# Side-chain swaps in an antibody Fv against a Fic family protein

Target, a Fic family protein from Pseudomonadota (possibly a single domain): MREAGDTDQVSDQVKMLLEAIGNSELSGSELMNALGFSHRPTFRANYLNPAMESGWLDRTQPGSPRSPTQRYRLSEKARIWLQTRNEA

Starting Fv, with heavy (HC) and light (LC) chains each numbered sequentially: VH: EVQLVESGGGLVQPGGSLRLSCAASGFSFSSALMHWVRQAPGKGLEWVASIITNPEYASYADSVKGRFTISADTSKNTAYLQMNSLRAEDTAVYYCARRRPFGSGAFFAFAYWGQGTLVTVSS VL: DIQMTQSPSSLSASVGDRVTITCRASQSISSNLAWYQQKPGKAPKLLIYSASSLQSGVPSRFSGSRSGTDFTLTISSLQPEDFATYYCQQVRIFPRTFGQGTKVEIK

Here is the predicted structure of the unmutated complex.
């Protein structure tokens, strides 16, 4: 059962990442702080990596995936999805 | 419509335990973000714990870490707060709360609240 | 943790008065601030999200504003049903911290 106004099949796990990042770029640590995670391997394995594999987020340094200065931003898929939802 | 109903409050001695429930309707816990917030008599609001479901991950205020456990049963659309080693300062009305709908801004603000359930820790 | 310093802790006002309540964050939270109203014996009710956006069903006499880390809730013409305690909350990071509250009482 969905909340009033929620008509999509996108999980809360993805939605919270999209909301935390918005039009910005956040490091992994900034995302963890925004979302209440303290255990990085769990955050990466169960939340961050699945969102990237499903095409919701992009790395700002894609050539250096393990960079300590890596940040994340909304992908084009995410931006289009948000625009389409707002226009529907 | 989203509804949250807390239960399980009562009188308990210091060192005792209680489990609170937050029964939810109007949305699915299969991918939910839920919170517990407490308010001591005559005092302000204090965030206690949050849970993300499926997969489950919990976060806690420092004041309750190691003593309280938040959990969820998605098949029952219910969140729980297991409170152990209770102290007098845990006396409060406990509310469960839920985020705003996505796509309307400020997803993380607490738009839905239950009526609260009173926990009294006293000898 | 982000500290939210709310002021005043209480105020007395008459129906029709303009009321302002302030909240200061100890570090930048951008516009990630919510305001809640709470009446005795009731759960808090969300009034304002994103610092200045009105929650559905909230009267237009309520408004919110931001200047840097300073946030203001304004009630333009106080009504009898507005006598309550008001809380700000930052929602930028965990823990989601609340201000201490402002009680608005009948003068």
């Amino acid at each position: 059962m969905r909340e009033a106004g929620d008509t999509d099949q996108v999980s809360d796990q993805v939605k919270m990442l999209l909301e935390a990042i918005g039009n910005s770029e956040l490091s992994g640590s900034e995302l963890m702080n925004a979302l209440g995670f303290s255990h990085r391997p769990t955050f990466r394995a169960n939340y961050l990596n699945p969102a990237m594999e499903s095409g919701w987020l992009d790395r700002t340094q894609p050539g250096s995936p393990r960079s300590p200065t890596q940040r994340y931003r909304l992908s084009e898929k995410a931006r289009i999805w948000l625009q389409t939802r707002n226009e529907a | 419509e989203v509804q949250l109903v807390e239960s399980g409050g009562g009188l308990v001695q210091p060192g005792g335990s209680l489990r609170l429930s937050c029964a939810a309707s109007g949305f699915s816990f299969s991918s939910a973000l839920m919170h517990w917030v407490r308010q001591a008599p005559g005092k302000g609001l204090e965030w206690v714990a949050s849970i993300i479901t499926n997969p489950e991950y919990a976060s806690y205020a420092d004041s309750v870490k190691g003593r309280f456990t938040i959990s969820a049963d998605t098949s029952k659309n219910t969140a729980y707060l297991q409170m152990n080693s209770l102290r007098a300062e845990d006396t409060a009305v406990y509310y469960c709360a839920r985020r705003r709908p996505f796509g309307s801004g400020a997803f993380f603000a607490f738009a839905y609240w239950g009526q609260g359930t009173l926990v009294t820790v006293s000898s | 943790d982000i500290q939210m310093t709310q002021s005043p802790s209480s105020l007395s006002a008459s129906v029709g008065d303009r009321v302002t309540i302030t909240c200061r964050a100890s570090q930048s939270i951008s516009s990630n601030l919510a305001w809640y109203q709470q009446k005795p014996g009731k759960a808090p009710k969300l009034l304002i999200y994103s610092a200045s956006s009105l929650q559905s069903g909230v009267p237009s006499r309520f408004s919110g504003s931001r200047s840097g880390t300073d946030f203001t809730l304004t009630i333009s013409s106080l009504q009898p049903e507005d006598f309550a305690t008001y809380y700000c909350q930052q929602v930028r990071i965990f823990p989601r911290t609340f201000g201490q509250g402002t009680k608005v009482e009948i003068k």

Every structure and binding outcome described here was computed rather than measured.

## 1. HC p.Phe107Gly

The first candidate, HC p.Phe107Gly, ranked lower than the starting design, which remained the reference. In CDR-H3, the phenylalanine had rested against Lys15, Met16 and Glu19 on a target helix, whereas glycine only grazed Glu19. The binder shifted, gaining a salt bridge from HC Arg99 to target Glu19 but losing hydrogen bonds to target Asp12 and Gln13. The ring probably helped seat the loop by covering the nonpolar parts of those helix side chains.

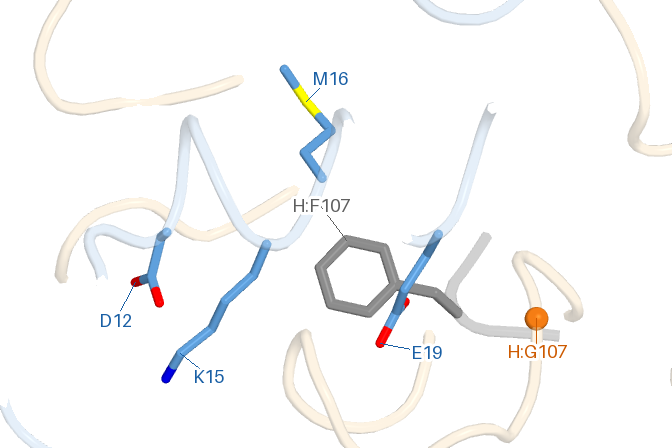
HC p.Phe107Gly near target Asp12, Lys15, Met16 and Glu19, with the old side chain gray, the new one orange and target residues blue. The close-ups each come from a single predicted structure, whose polar contacts are dashed; a bond that most other predictions lack is treated as absent in the text.

## 2. LC p.Phe94Leu

With LC p.Phe94Leu, the modelled interaction got weaker. This CDR-L3 position kept its backbone hydrogen bond to target Asn33 and its packing on Leu35 and Gly36, but no longer lay against Ala34. The pose moved, and HC Pro55 lost its hold on target Asn46 and Tyr47. That distant disturbance may have mattered more than the small local change.

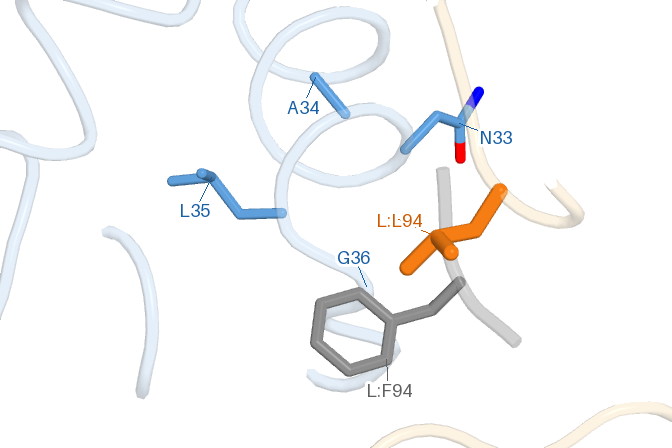
LC p.Phe94Leu beside target Asn33, Ala34, Leu35 and Gly36.

## 3. HC p.Thr53Asp

HC p.Thr53Asp gave a predicted loss. The CDR-H2 threonine had bonded to target Gln13 through its backbone, while aspartate packed on Gln13 and hydrogen-bonded to both it and Tyr47. Nearby, the backbone bonds from HC Asn54 to target Gln13 and from HC Leu33 to target Asp12 disappeared. The new bonds may not have repaid this rearrangement and the cost of partly burying a charge.

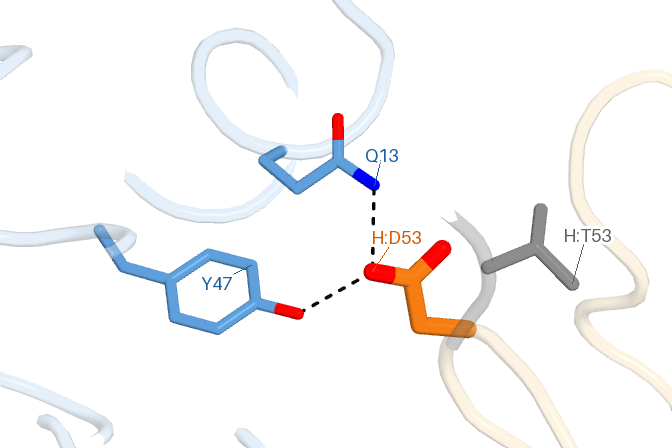
HC p.Thr53Asp with target Gln13 and Tyr47.

## 4. HC p.Arg99Val

Predicted binding was reduced by HC p.Arg99Val. From CDR-H3, arginine had formed salt bridges with target Glu3, Asp6 and Asp12, whereas the short, neutral valine made no lasting contact. HC Tyr57 also stopped packing on target Tyr47. A long cationic side chain seemed to suit this acidic stretch, even with the like charge of target Lys15 close by.

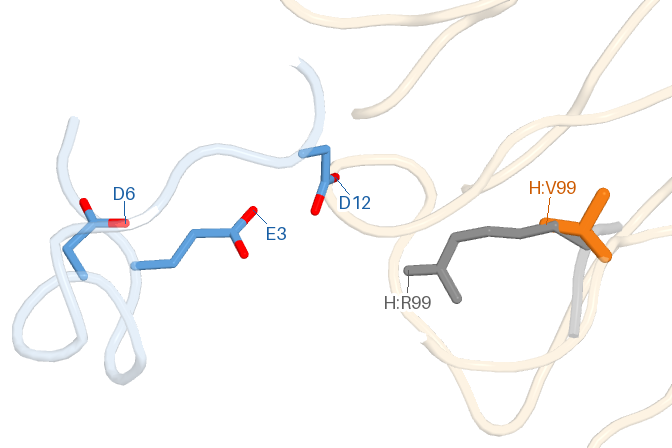
HC p.Arg99Val with target Glu3, Asp6 and Asp12.

## 5. HC p.Pro55Ile

The HC p.Pro55Ile candidate was a poorer predicted binder. Proline had sat against target Asn46 and Tyr47, with a backbone hydrogen bond to the latter, but isoleucine only brushed Gln13 and Tyr47. HC Thr53 and Asn54 also lost their bonds to target Gln13. Because proline restricts the backbone, it plausibly held CDR-H2 in a shape that another hydrophobic residue could not maintain.

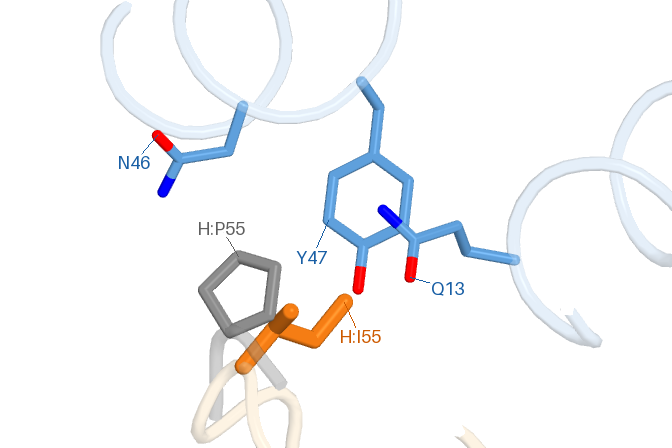
HC p.Pro55Ile near target Gln13, Asn46 and Tyr47.

## 6. LC p.Ile93Leu

LC p.Ile93Leu left predicted binding essentially unchanged. Both isomers packed against target Asn33 and Ala34 from CDR-L3, suggesting that this contact was indifferent to where the side chain branched. The starting design stayed the reference.

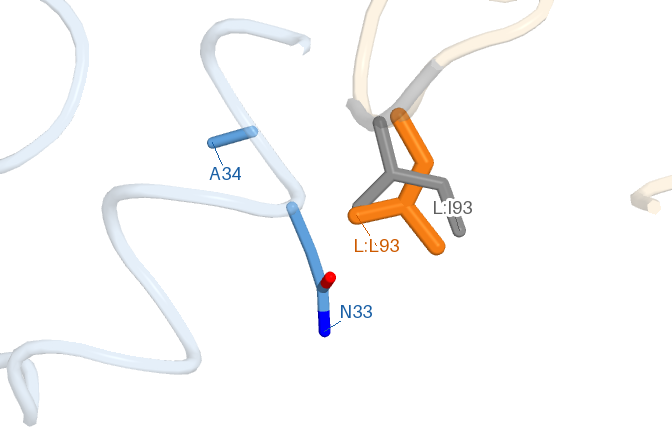
LC p.Ile93Leu beside target Asn33 and Ala34.

## 7. LC p.Phe94Ala

LC p.Phe94Ala gave a predicted gain and became the reference. Alanine gave up the ring's packing on target Ala34, Leu35 and Gly36, kept the backbone-to-backbone hydrogen bond with Asn33, and added one with Ala34. The ring was evidently dispensable, and its removal may have let the main chains meet more comfortably. Size alone could not explain the result, since leucine, also smaller than phenylalanine, had ranked lower.

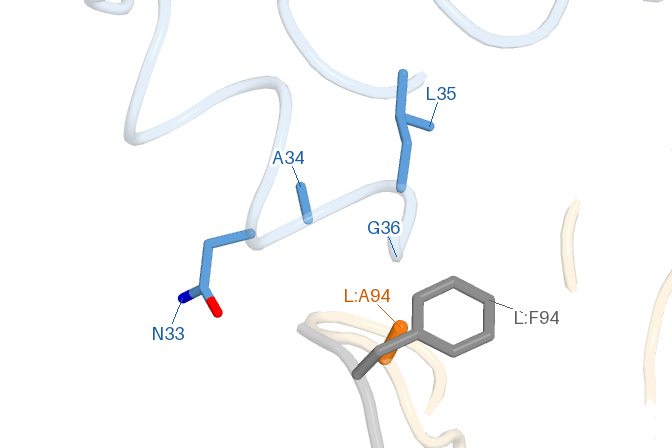
LC p.Phe94Ala beside target Asn33, Ala34, Leu35 and Gly36.

## 8. HC p.Ser31Leu

A large predicted loss followed HC p.Ser31Leu. In the reference, this CDR-H1 serine touched target Ser11 and hydrogen-bonded to the Asp12 backbone and to Gln13. Leucine held no consistent contact, and the binder moved: HC Arg98 lost its salt bridge to target Asp12, while CDR-H3 picked up target Glu87. A bulky, nonpolar side chain probably could not fit into this polar spot at the start of the helix.

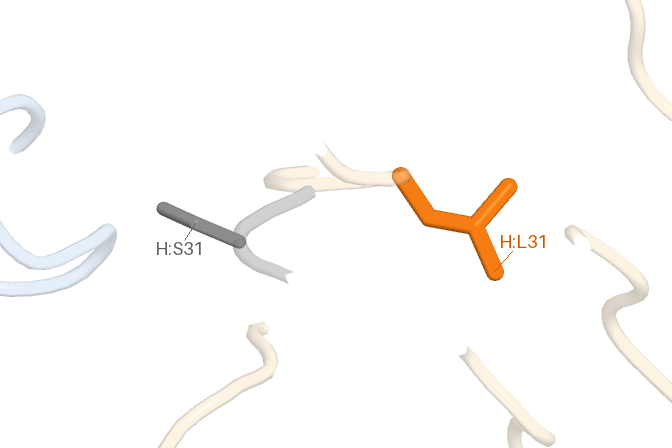
HC p.Ser31Leu, with the old binder laid onto the new pose and no target residue near enough to draw.

## 9. HC p.Ala106Gly

The modelled interaction got stronger with HC p.Ala106Gly, which was carried forward alongside LC Ala94. The CDR-H3 alanine had only skimmed target Glu19, and glycine made no persistent contact. Backbone bonds from HC Thr53 to target Gln13 and from LC Ala94 to target Ala34 were lost, so the contacts did not explain the gain. Glycine's conformational freedom may have eased the loop carrying HC Phe107 and Phe108.

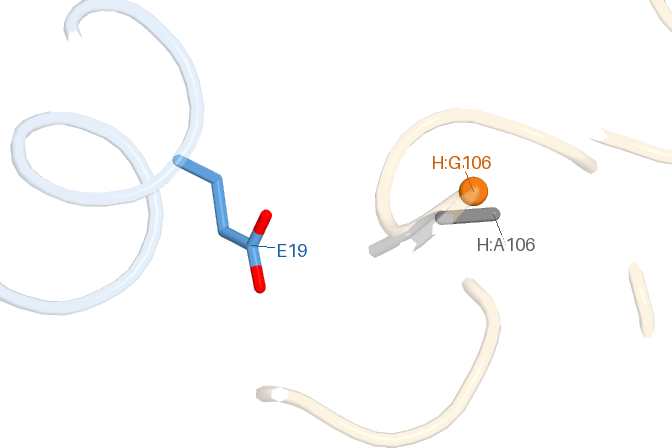
HC p.Ala106Gly near target Glu19.

## 10. HC p.Ser31Asp

HC p.Ser31Asp ranked about level with the reference and was not kept. Aspartate still touched target Ser11 but lacked serine's hydrogen bonds to Asp12 and Gln13. HC Thr53 regained its bond to target Gln13, and backbone bonding to target Glu19 passed from HC Gly103 to Gly106 and Phe107. Read alongside the leucine result, this suggested that being small and polar mattered more than making serine's particular bonds.

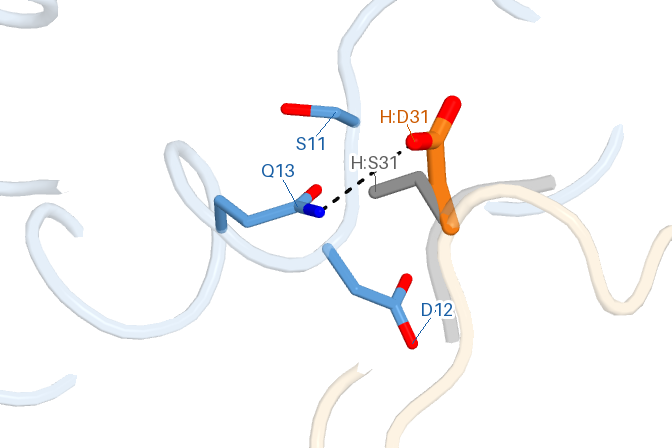
HC p.Ser31Asp with target Ser11, Asp12 and Gln13.

## 11. HC p.Phe102His

HC p.Phe102His ranked far lower. The CDR-H3 phenylalanine had nestled among target Lys15, Leu18, Glu19, Trp81, Leu82 and Arg85, in a pocket between helices. With histidine, the complex could not be modelled reliably, leaving no new contacts to interpret. A smaller, more polar ring was presumably a poor match for the pocket's hydrophobic lining.

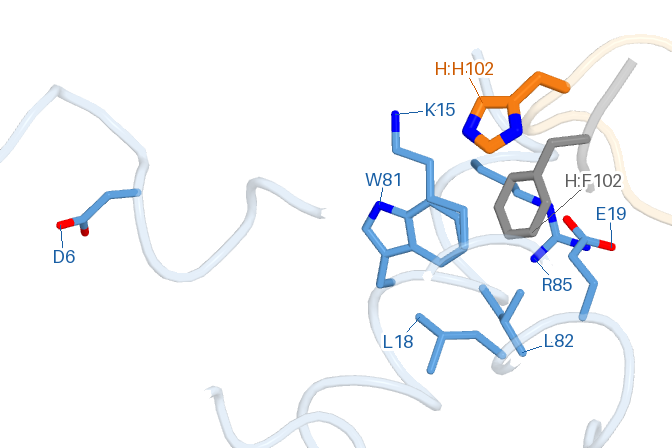
HC p.Phe102His with target Asp6, Lys15, Leu18, Glu19, Trp81, Leu82 and Arg85.

## 12. HC p.Phe102Leu

Predicted binding was sharply reduced by HC p.Phe102Leu. Leucine still reached target Lys15, Glu19, Trp81 and Arg85, but missed Leu18 and Leu82. New contacts with target Glu87, including a salt bridge from HC Arg99, did not compensate. Together, the histidine and leucine candidates implied that the pocket needed both the size and the nonpolar face of a phenyl ring.

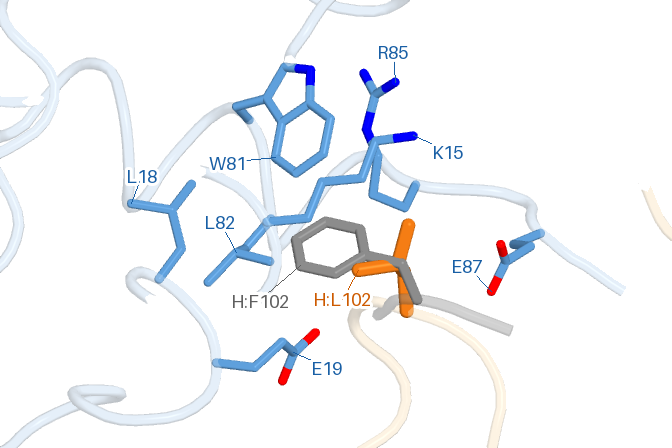
HC p.Phe102Leu with target Lys15, Leu18, Glu19, Trp81, Leu82, Arg85 and Glu87.

## 13. LC p.Ile93Val

There was neither a clear predicted gain nor a loss from LC p.Ile93Val, and the reference stood. Isoleucine by now touched only target Asn33, while valine touched Ala34 as well, and HC Thr53 recovered its bond to target Gln13. As with leucine, the position appeared tolerant of a similar aliphatic residue.

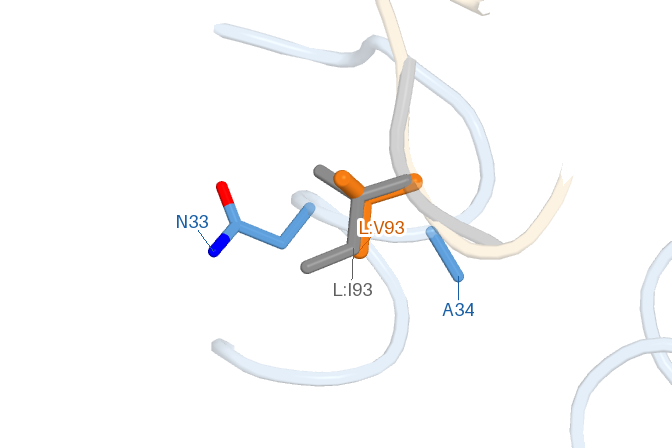
LC p.Ile93Val beside target Asn33 and Ala34.

## 14. HC p.Phe27Lys

HC p.Phe27Lys made a poorer predicted binder. Although this CDR-H1 phenylalanine had touched target Glu3 in the starting design, it had no stable target contact in the reference, and neither did lysine. However, HC Ser31 lost contact with target Ser11, and both it and HC Leu33 lost hydrogen bonds to target Asp12. An aromatic residue here commonly supports CDR-H1 from within, so the effect was probably indirect.

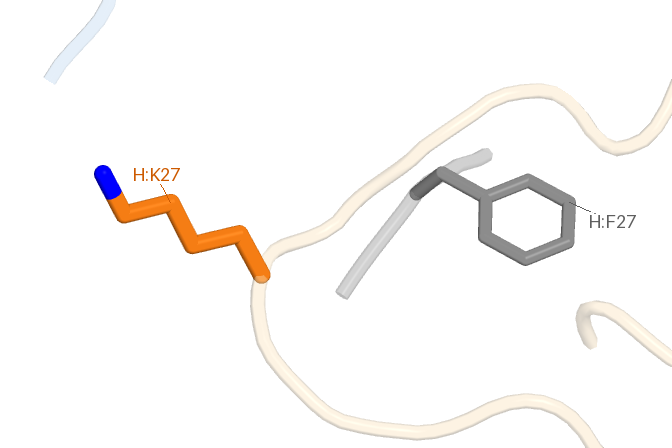
HC p.Phe27Lys, with the old binder laid onto the new pose and no target residue within drawing range.

## 15. LC p.Ala94Met

After LC p.Ala94Met, the modelled interaction held about steady, and alanine was retained. Methionine preserved the backbone bond to target Asn33 and added packing on Leu35 and Gly36. Leucine had made the same contacts yet ranked lower than phenylalanine, so contacts alone did not sort these residues. An unbranched, flexible chain may have been easier to accommodate than a branched or aromatic one.

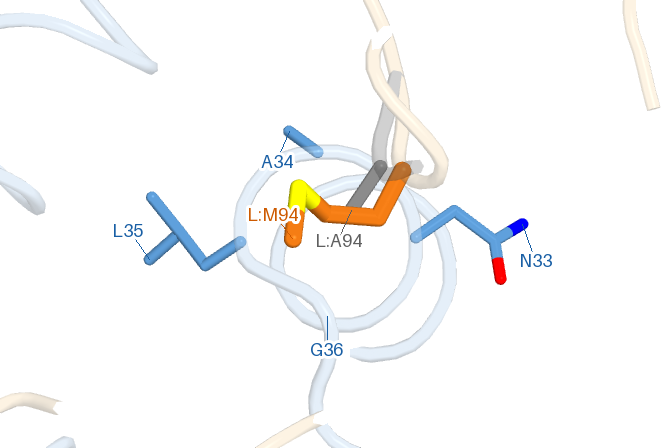
LC p.Ala94Met beside target Asn33, Ala34, Leu35 and Gly36.

## 16. HC p.Phe108Glu

With HC p.Phe108Glu, the predicted loss was severe. This CDR-H3 ring had covered a largely nonpolar patch formed by target Met16, Glu19, Ala20 and Leu35. The glutamate candidate yielded no trustworthy binding arrangement. The swap likely removed important hydrophobic packing while placing a negative charge next to target Glu19.

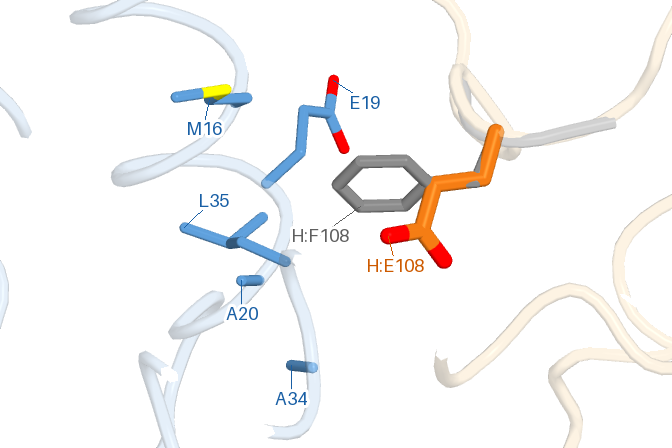
HC p.Phe108Glu, laid onto the reference pose, with target Met16, Glu19, Ala20, Ala34 and Leu35.

## 17. HC p.Leu33Tyr

Predicted binding stayed much the same with HC p.Leu33Tyr, which was not carried forward. The CDR-H1 leucine had bonded to target Asp12 through its backbone, whereas tyrosine instead packed on Met16. LC Ile93 also picked up target Ala34. The added packing may have offset the missing bond, which appeared not to be essential by itself.

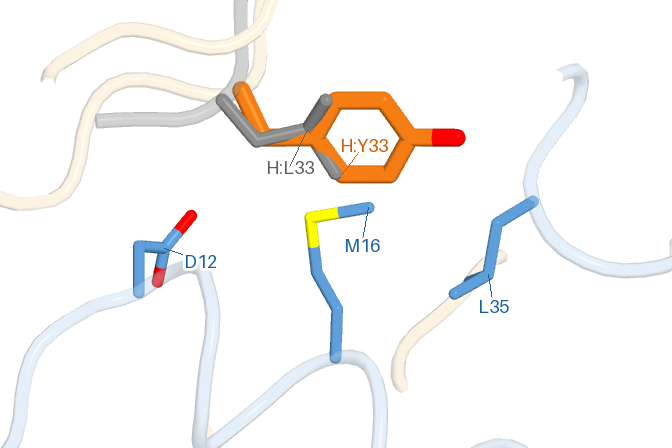
HC p.Leu33Tyr near target Asp12, Met16 and Leu35.

## The final design and what the target favors

The best design combined LC p.Phe94Ala with HC p.Ala106Gly. It was a far better predicted binder than the start, with a confidently modelled interface.

Final sequence: VH: EVQLVESGGGLVQPGGSLRLSCAASGFSFSSALMHWVRQAPGKGLEWVASIITNPEYASYADSVKGRFTISADTSKNTAYLQMNSLRAEDTAVYYCARRRPFGSGGFFAFAYWGQGTLVTVSS VL: DIQMTQSPSSLSASVGDRVTITCRASQSISSNLAWYQQKPGKAPKLLIYSASSLQSGVPSRFSGSRSGTDFTLTISSLQPEDFATYYCQQVRIAPRTFGQGTKVEIK

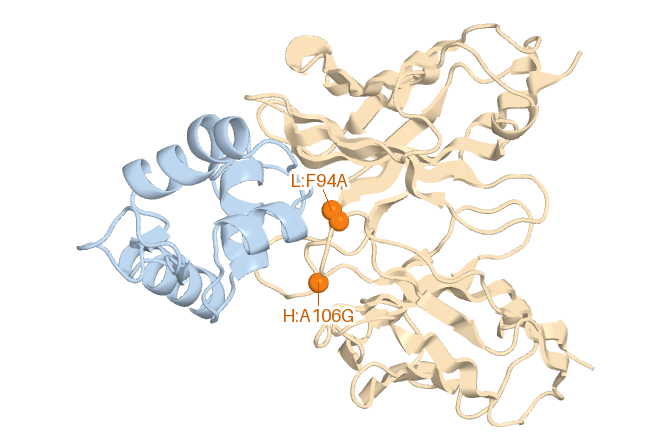
The whole final complex, with the target pale blue, the binder pale orange and the positions changed from the start as orange spheres.

The predictions favored an interface built on CDR-H3 aromatics. HC Phe102 filled the pocket lined by target Leu18, Trp81 and Leu82, where neither histidine nor leucine sufficed. HC Phe107 covered target Lys15, Met16 and Glu19, and HC Phe108 covered the patch around target Met16, Ala20 and Leu35. Beside them, positive charge suited the acidic stretch: HC Arg99 paired with target Asp6 and Asp12, and the untested HC Arg98 also paired with Asp12.

Around that core, the models favored preserving loop shape, with a small polar residue at HC 31 near target Ser11 to Gln13, phenylalanine at HC 27, threonine at HC 53 and proline at HC 55 against target Asn46 and Tyr47. HC Ile52 and Tyr57 also packed on target Tyr47 but were never varied. Glycine was preferred to alanine at HC 106, and alanine or methionine suited LC 94, whose backbone met target Asn33. LC 93 accepted isoleucine, leucine or valine, and HC 33 accepted leucine or tyrosine.

Above all, the predictions argued against a smaller or more polar residue at HC 102, an acid at HC 108 and hydrophobic bulk at HC 31. Extra contacts were no guarantee of a predicted gain, as both retained swaps made a side chain smaller.